# A nanobody against a CatB-related O-acetyltransferase

Let's begin with an alanine. It sat in a helix of our target, a bacterial CatB-related O-acetyltransferase, offering only a methyl group in a neighbourhood of leucines and acidic side chains. Around it gathered the loops of a nanobody, our binder. Every structure and outcome here was computed, and no affinity was measured.

Here is the target: MATSYEPKGNTIIEDGAWIGMRAMIMPGVHIGQGAIIAAGAVVVKDVPAYTIVGGNPAHVLKQRFTESEVELLQALDWYQWPIKKVQAAQSILASHSVAALKQFDQTYQ

And here is the starting nanobody: QLQLVESGGGLVQAGGSMRLSCAASRNIVNDVMGWHRQAPGKQRELVAKIFKSITLYADSVKGRFTISRDNTKNTVYLQMNSLKVEDTAVYYCAARVLSEFRTYWGQGTQVTVSS

This is the structural model for those sequences.
Amino acid sequence: MATSYEPKGNTIIEDGAWIGMRAMIMPGVHIGQGAIIAAGAVVVKDVPAYTIVGGNPAHVLKQRFTESEVELLQALDWYQWPIKKVQAAQSILASHSVAALKQFDQTYQ
Amino acid sequence: QLQLVESGGGLVQAGGSMRLSCAASRNIVNDVMGWHRQAPGKQRELVAKIFKSITLYADSVKGRFTISRDNTKNTVYLQMNSLKVEDTAVYYCAARVLSEFRTYWGQGTQVTVSS
Repeated sequence: MATSYEPKGNTIIEDGAWIGMRAMIMPGVHIGQGAIIAAGAVVVKDVPAYTIVGGNPAHVLKQRFTESEVELLQALDWYQWPIKKVQAAQSILASHSVAALKQFDQTYQ
Repeated sequence: QLQLVESGGGLVQAGGSMRLSCAASRNIVNDVMGWHRQAPGKQRELVAKIFKSITLYADSVKGRFTISRDNTKNTVYLQMNSLKVEDTAVYYCAARVLSEFRTYWGQGTQVTVSS
């Protein structure tokens, strides 16, 4: 089997996306923020933010968060936070609590 | 390429109100839109963000400022009530385009609050 990968094509990979070993992503596909592409997956269509996909062709395996939580994470845009702010939020980020992260953002300067 | 044009700034007395507008050159439904401000000698700070149904505010403006959007006009608004002298700053519209590692900025509009 031969595959072609065009590193400069229309494929878009947002912040925090994780691409498993040997995954193949077709040109023009958009991989959303915080998405996870399982090893060996063949991704032929867009992957929503914070969604885990796998298989050939790839299909949704799991949603990491509820729809409302995903919208809040995207609005917070914590991947763009200055490094000091991210460091201050490390324990909250590790907890995966979107509510706690929102509260932290509301009180942090 | 996304262009943002702010309007609505000016001089206002403390306790007054003012509405800023930010017209975008294309559909902004999937972008994190926001207002930032920079007072003389200070760092630029976030004021408010809007993304879909989510609004977020800096603590210093909560209850006084309201961010909203009109998707049919590709426009974001900042309604500023109960203005204080410390709200004096240049206000910038910003768009965080989630599919890019890029934030687009407007040129800014001056808001001056006099006592």

Numbering runs sequentially along each chain, without an antibody scheme, and our alanine is the target's A75. The nanobody's CDR2 lay along that helix, CDR1 touched A75, and CDR3 reached toward the target's loop residues D15 and D77. Each step mutated the best design so far, the current lead, and was compared with it.

## The helix and its neighbouring loops

The first step paired S53R with I54V in CDR2, and with these mutations the binder was predicted to hold the target more firmly. The serine had made a hydrogen bond to the target's E71, and arginine made it a salt bridge. Valine kept isoleucine's packing against the target's E71, L72 and A75. The charge pair seems the likelier explanation, though the mutations were never separated. Both went into the current lead.

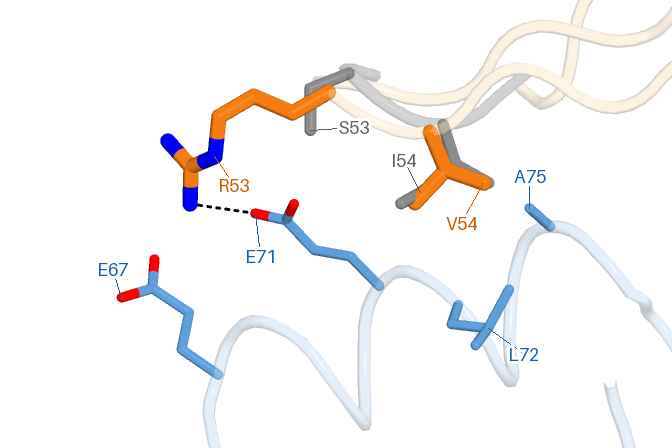
S53R and I54V, with old side chains in gray, new ones in orange, and target residues E67, E71, L72 and A75 in blue. Dashes in these pictures mark polar contacts in a single prediction; the discussion ignores those that don't recur across predictions.

The predicted outcome of V32M in CDR1 and L98K in CDR3 was essentially no change in engagement. Methionine kept valine's contact with the target's A75 and also reached D77. Lysine traded packing on the target's Q74 for salt bridges to E14 and D77, while the binder's F101 came away from E14 and D15. Gains and losses may have cancelled, and neither mutation was kept.

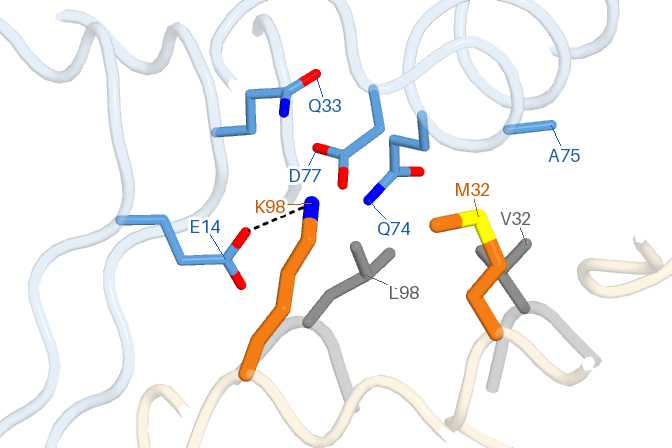
V32M and L98K, with target residues E14, Q33, Q74, A75 and D77.

For L98P, the computed call on binding was about level with the current lead, which stayed in place. Proline gave up the target's Q74 and only grazed E14. Elsewhere, the binder's R96 gained a salt bridge to the target's D15, and F101 lost its contact with E14. Apparently leucine's packing could be spared here.

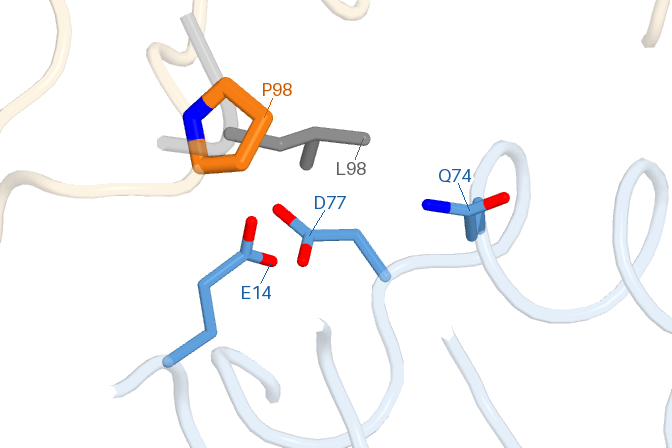
L98P, with target residues E14, Q74 and D77.

Owing to F51V in CDR2, the modelled complex weakened greatly. The phenylalanine ring had lain across the target's E71, Q74 and A75, and the valine variant could not be placed reliably. A short, branched side chain probably could not span that turn of helix. F51 stayed.

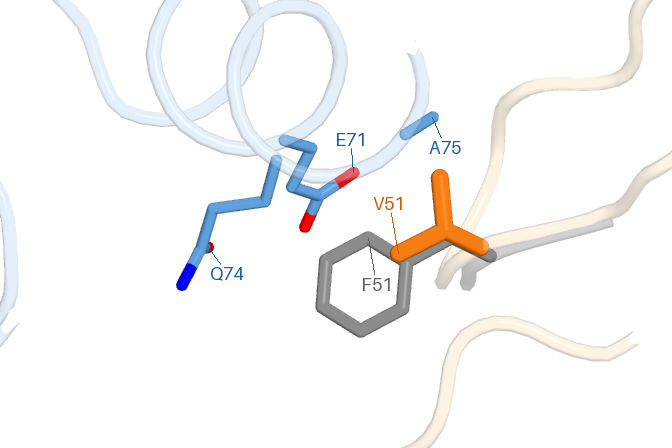
F51V laid onto the earlier design's pose, with target residues E71, Q74 and A75.

With K49Y in CDR2 and R96N in CDR3, the binder was predicted to hold the target far less firmly. The lysine had hydrogen-bonded to the target's backbone at A75 and L76, while the arginine had paired with D77 and rested against Q80. Neither replacement carries a positive charge, but with no dependable structure and both changed together, we cannot divide the blame. The pair was dropped.

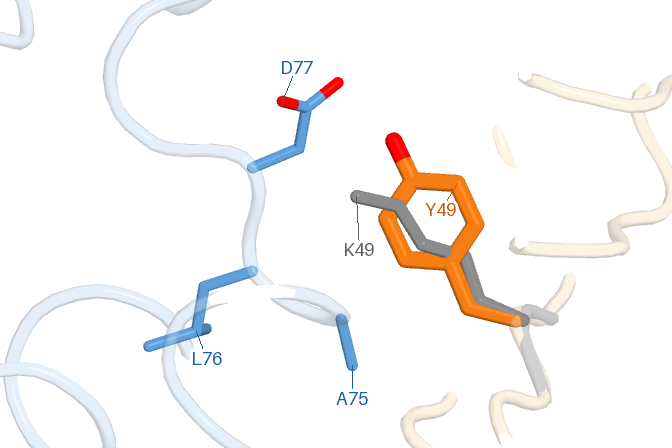
K49Y laid onto the earlier design's pose, with target residues A75, L76 and D77.

The outcome of L56T in CDR2 and F101L in CDR3 was a large loss in predicted engagement. L56 had covered the target's A75 and L76, and F101 had leaned on its E14 and D15. Smaller side chains may have left both patches poorly filled, although the variant's position was too uncertain to tell. Neither was retained.

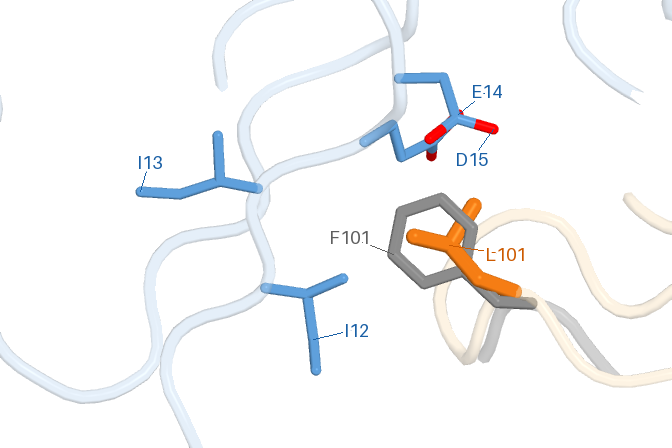
F101L, with target residues I12, I13, E14 and D15.

For L98I, the prediction was weaker binding than the current lead's, so leucine remained. Isoleucine only brushed the target's E14 and Q74, and the binder's F101 lost its packing on D15. Yet the lysine variant had given up both the Q74 and D15 contacts at no net cost, so the contacts don't explain this result.

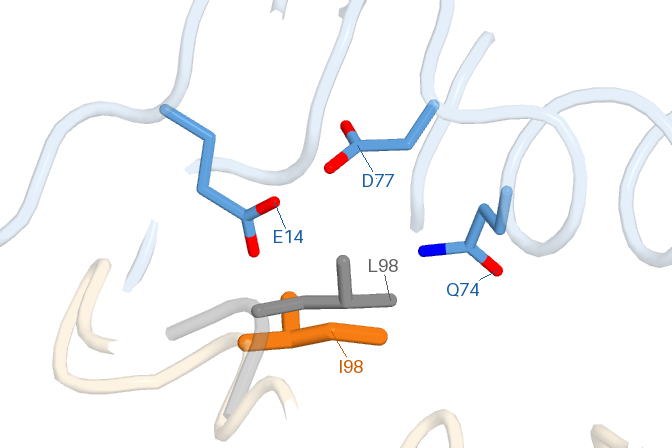
L98I, with target residues E14, Q74 and D77.

## The helix face around A75

Owing to V54F in CDR2, the complex was predicted to weaken sharply. Valine had nestled among the target's E71, L72 and A75, as isoleucine had before it. No trustworthy arrangement emerged for phenylalanine, perhaps because a rigid ring needed more room than the helix left. The current lead kept valine.

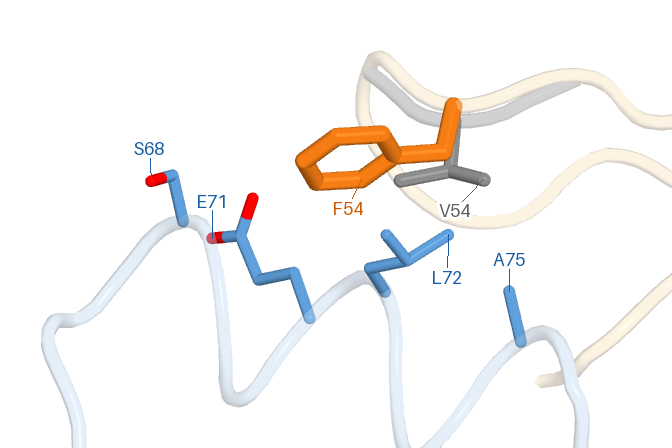
V54F, with target residues S68, E71, L72 and A75.

With V32I in CDR1, the modelled binder held the target more firmly. Valine had touched the target's A75, and isoleucine, one carbon larger, reached D77 as well. It plausibly filled a little spare space. Methionine had made the same contacts, but alongside L98K, which obscured its own effect. I32 joined the current lead.

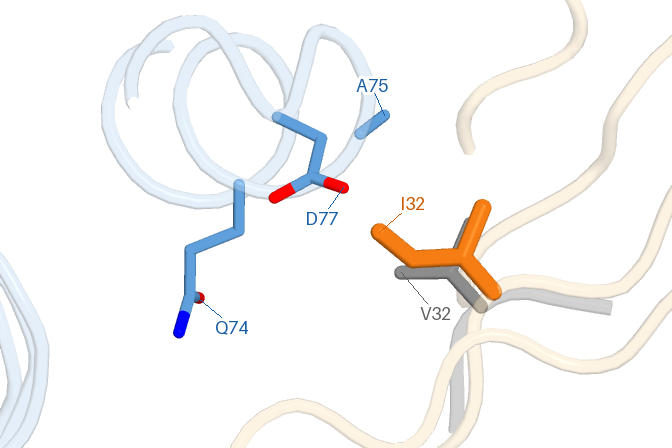
V32I, with target residues Q74, A75 and D77.

The computed outcome of F51T for engagement was a heavy loss. Threonine hydrogen-bonded to the target's E71 and still packed there, but no longer covered Q74 or A75. The nanobody shifted, and its I32 slid from the target's A75 and D77 onto Q74. New hydrogen bonds apparently could not replace the ring's broad surface, and the mutation was discarded.

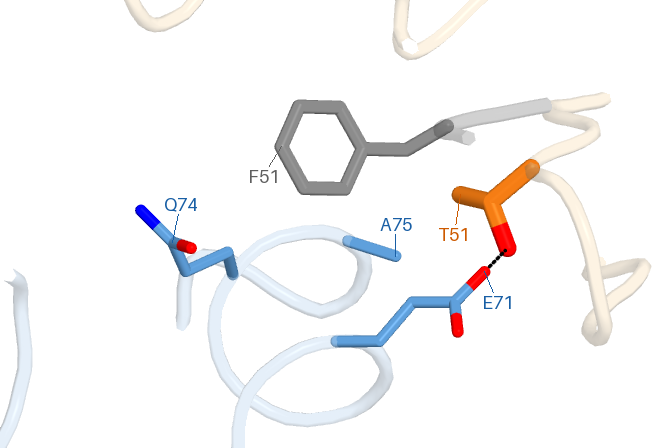
F51T, with target residues E71, Q74 and A75.

For F51Q, the call was much weaker predicted binding, and the current lead stood. The model settled on no convincing placement. Glutamine has more reach than threonine, but it is flexible and polar, which suggests that length alone was not enough to cover the target's E71, Q74 and A75.

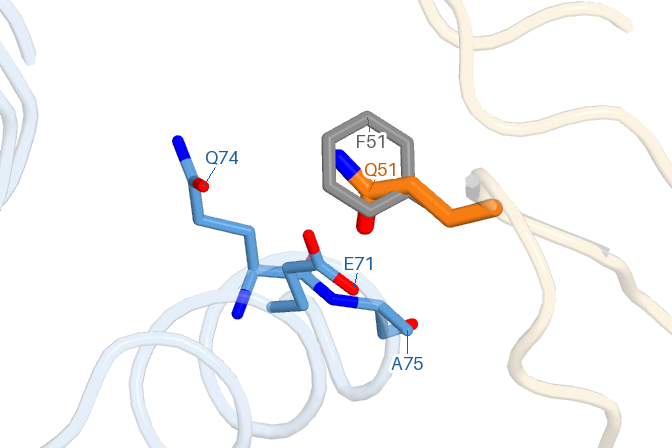
F51Q laid onto the earlier design's pose, with target residues E71, Q74 and A75.

Owing to V54Y, the computed complex weakened severely. Valine's fit against the target's E71, L72 and A75 gave way to an unresolved binding geometry. Tyrosine thus echoed phenylalanine, supporting the idea of a size limit, and it too was set aside.

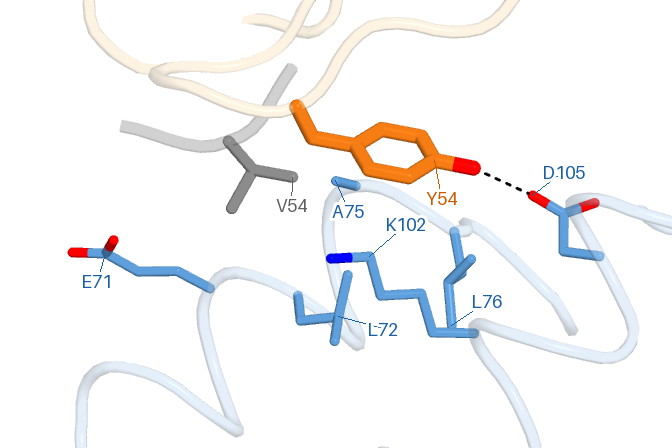
V54Y, with target residues E71, L72, A75, L76, K102 and D105.

## Around the helix's glutamates

With K52E in CDR2, the binder was expected to hold the target far less firmly. Lysine had lain against the target's E71 without forming a salt bridge. Glutamate still packed there, but brought negative charge next to negative charge, so repulsion is the natural reading. Notice that charge can matter even where no salt bridge is seen. K52 stayed.

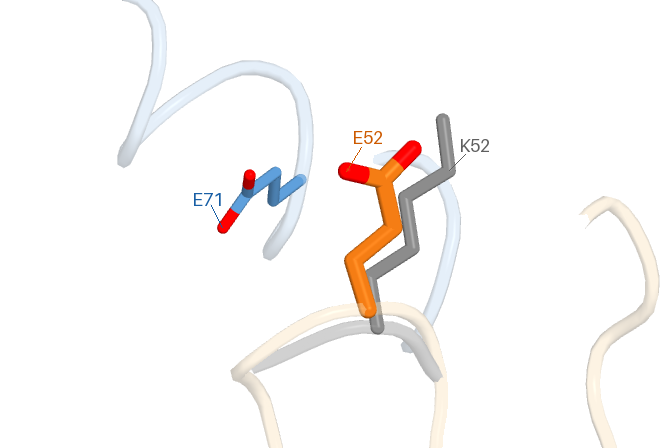
K52E, with target residue E71.

The outcome of K52R together with V54Y was a steep fall in predicted engagement, and both were left behind. The original residues had each touched the target's E71, but the new contacts could not be assigned with confidence. Since V54Y alone had already caused a large loss, we learned little about arginine at 52.

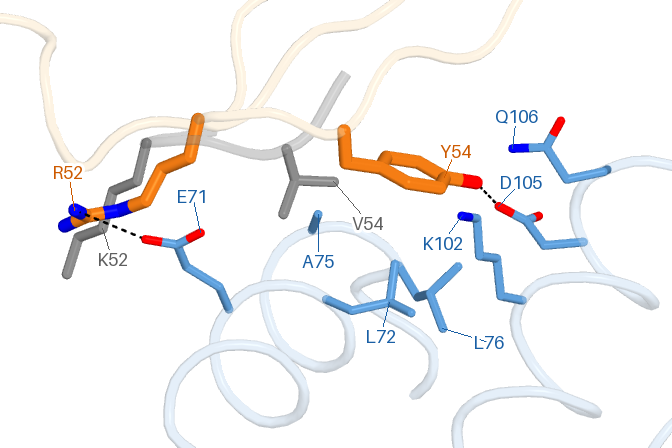
K52R and V54Y, with target residues including E71, L72, A75 and L76.

For R53L, computed binding was weaker than the current lead's. Arginine by now formed salt bridges with the target's E67 and E71, whereas leucine scarcely reached E71. This supported a role for charge pairing at the binder's position 53, and arginine was retained.

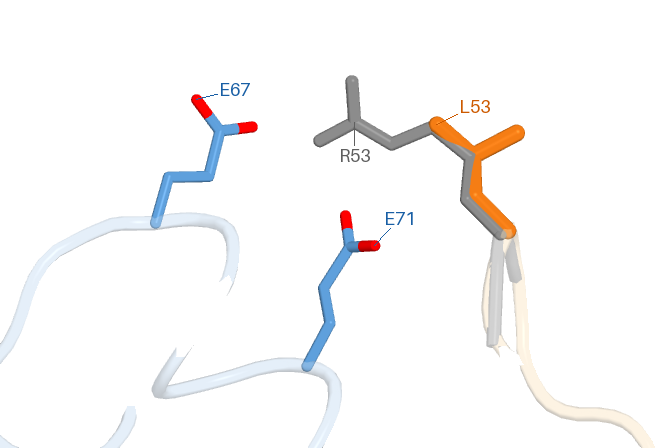
R53L, with target residues E67 and E71.

Owing to F51G, the predicted complex became far weaker. Glycine left no side chain to lay over the target's E71, Q74 and A75, and no reliable structure was obtained. As with valine, threonine and glutamine, the missing ring was the likely cause. The current lead was unchanged.

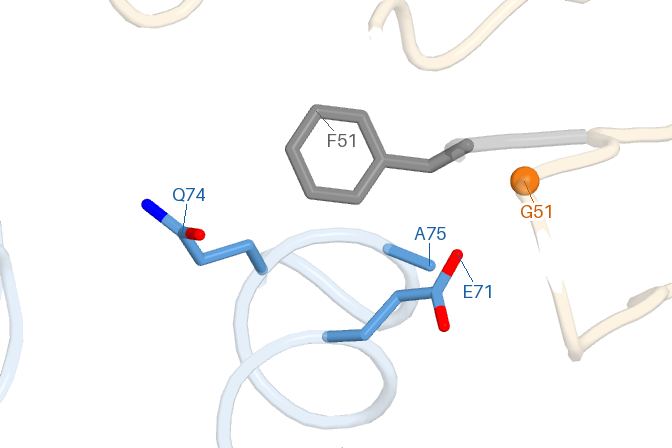
F51G, with target residues E71, Q74 and A75.

## The loop aspartates and the rim

With R96A in CDR3, the binder held the target much less firmly in the prediction. Arginine had made a salt bridge to the target's D77 and had both hydrogen-bonded to and packed against Q80. Alanine hardly met D77. New packing elsewhere, on the target's L72 and I12, apparently could not compensate, so R96 stayed.

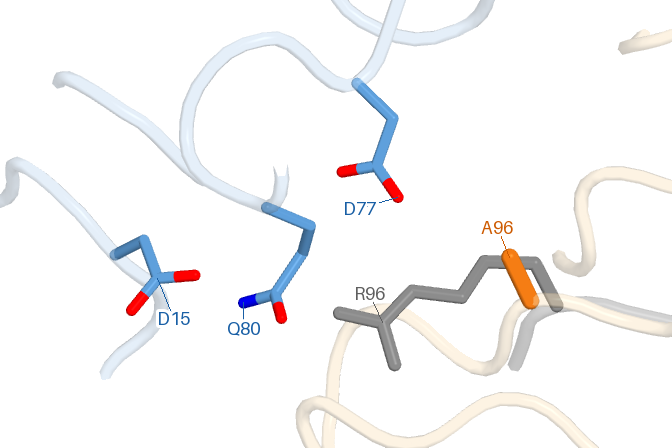
R96A, with target residues D15, D77 and Q80.

The predicted outcome of F101R in CDR3 was an improvement in engagement. Phenylalanine had rested against the target's acidic E14 and D15. Arginine kept the packing on D15, added a salt bridge to it, and hydrogen-bonded to the target's backbone at I13. A long, positive side chain presumably suited this loop better than a nonpolar ring. R101 entered the current lead.

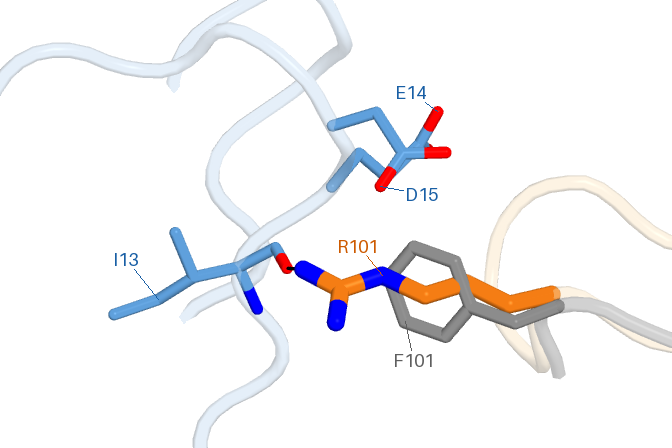
F101R, with target residues I13, E14 and D15.

For L56K in CDR2, the computed call was weakened binding. Leucine had packed against the target's A75 and K102. Lysine found a salt bridge to the target's D105 but came close to its positively charged K85, and the binder's Y57 and K62 lost their hydrogen bonds to the target's Q106. Those costs probably outweighed the new charge pair, and leucine was kept.

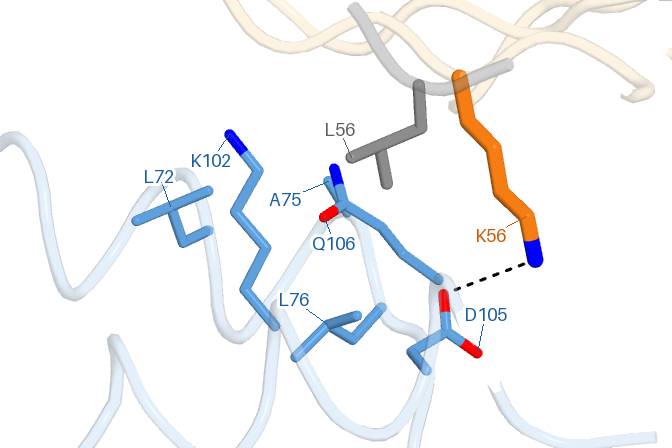
L56K, with target residues L72, A75, L76, K102, D105 and Q106.

## The whole interface

The best design overall carried V32I, S53R, I54V and F101R, and its predicted binding was far better than the starting nanobody's, with a confidently modelled interface.

Here is its sequence: QLQLVESGGGLVQAGGSMRLSCAASRNIVNDIMGWHRQAPGKQRELVAKIFKRVTLYADSVKGRFTISRDNTKNTVYLQMNSLKVEDTAVYYCAARVLSERRTYWGQGTQVTVSS

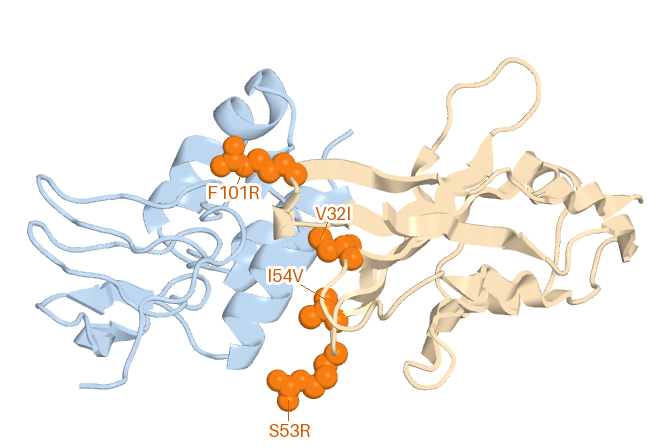
The final complex, with the target in pale blue, the binder in pale orange, and side chains that differ from the start as orange spheres.

So what does this target want? Around its A75, the predictions favored nonpolar side chains of well-matched size on the binder: an aromatic ring at 51, isoleucine at 32, a compact residue such as valine at 54, and leucine at 56. The binder's K49 bonded to the target's backbone there, though it was never tested alone.

Around that core, they favored positive binder residues facing the target's acids: lysine at 52 beside E71, and arginines at 53 for E67 and E71, at 96 for D77, and at 101 for D15. The binder's position 98 was more forgiving, although isoleucine fared worse there.

The predictions argued against removing the ring at 51, putting a ring at 54, placing an acid at 52 or a lysine at 56, and giving up the arginines at 53 and 96. What they favored was close packing over the alanine, with positive charge where the target offered an acid and no like charge stood close by.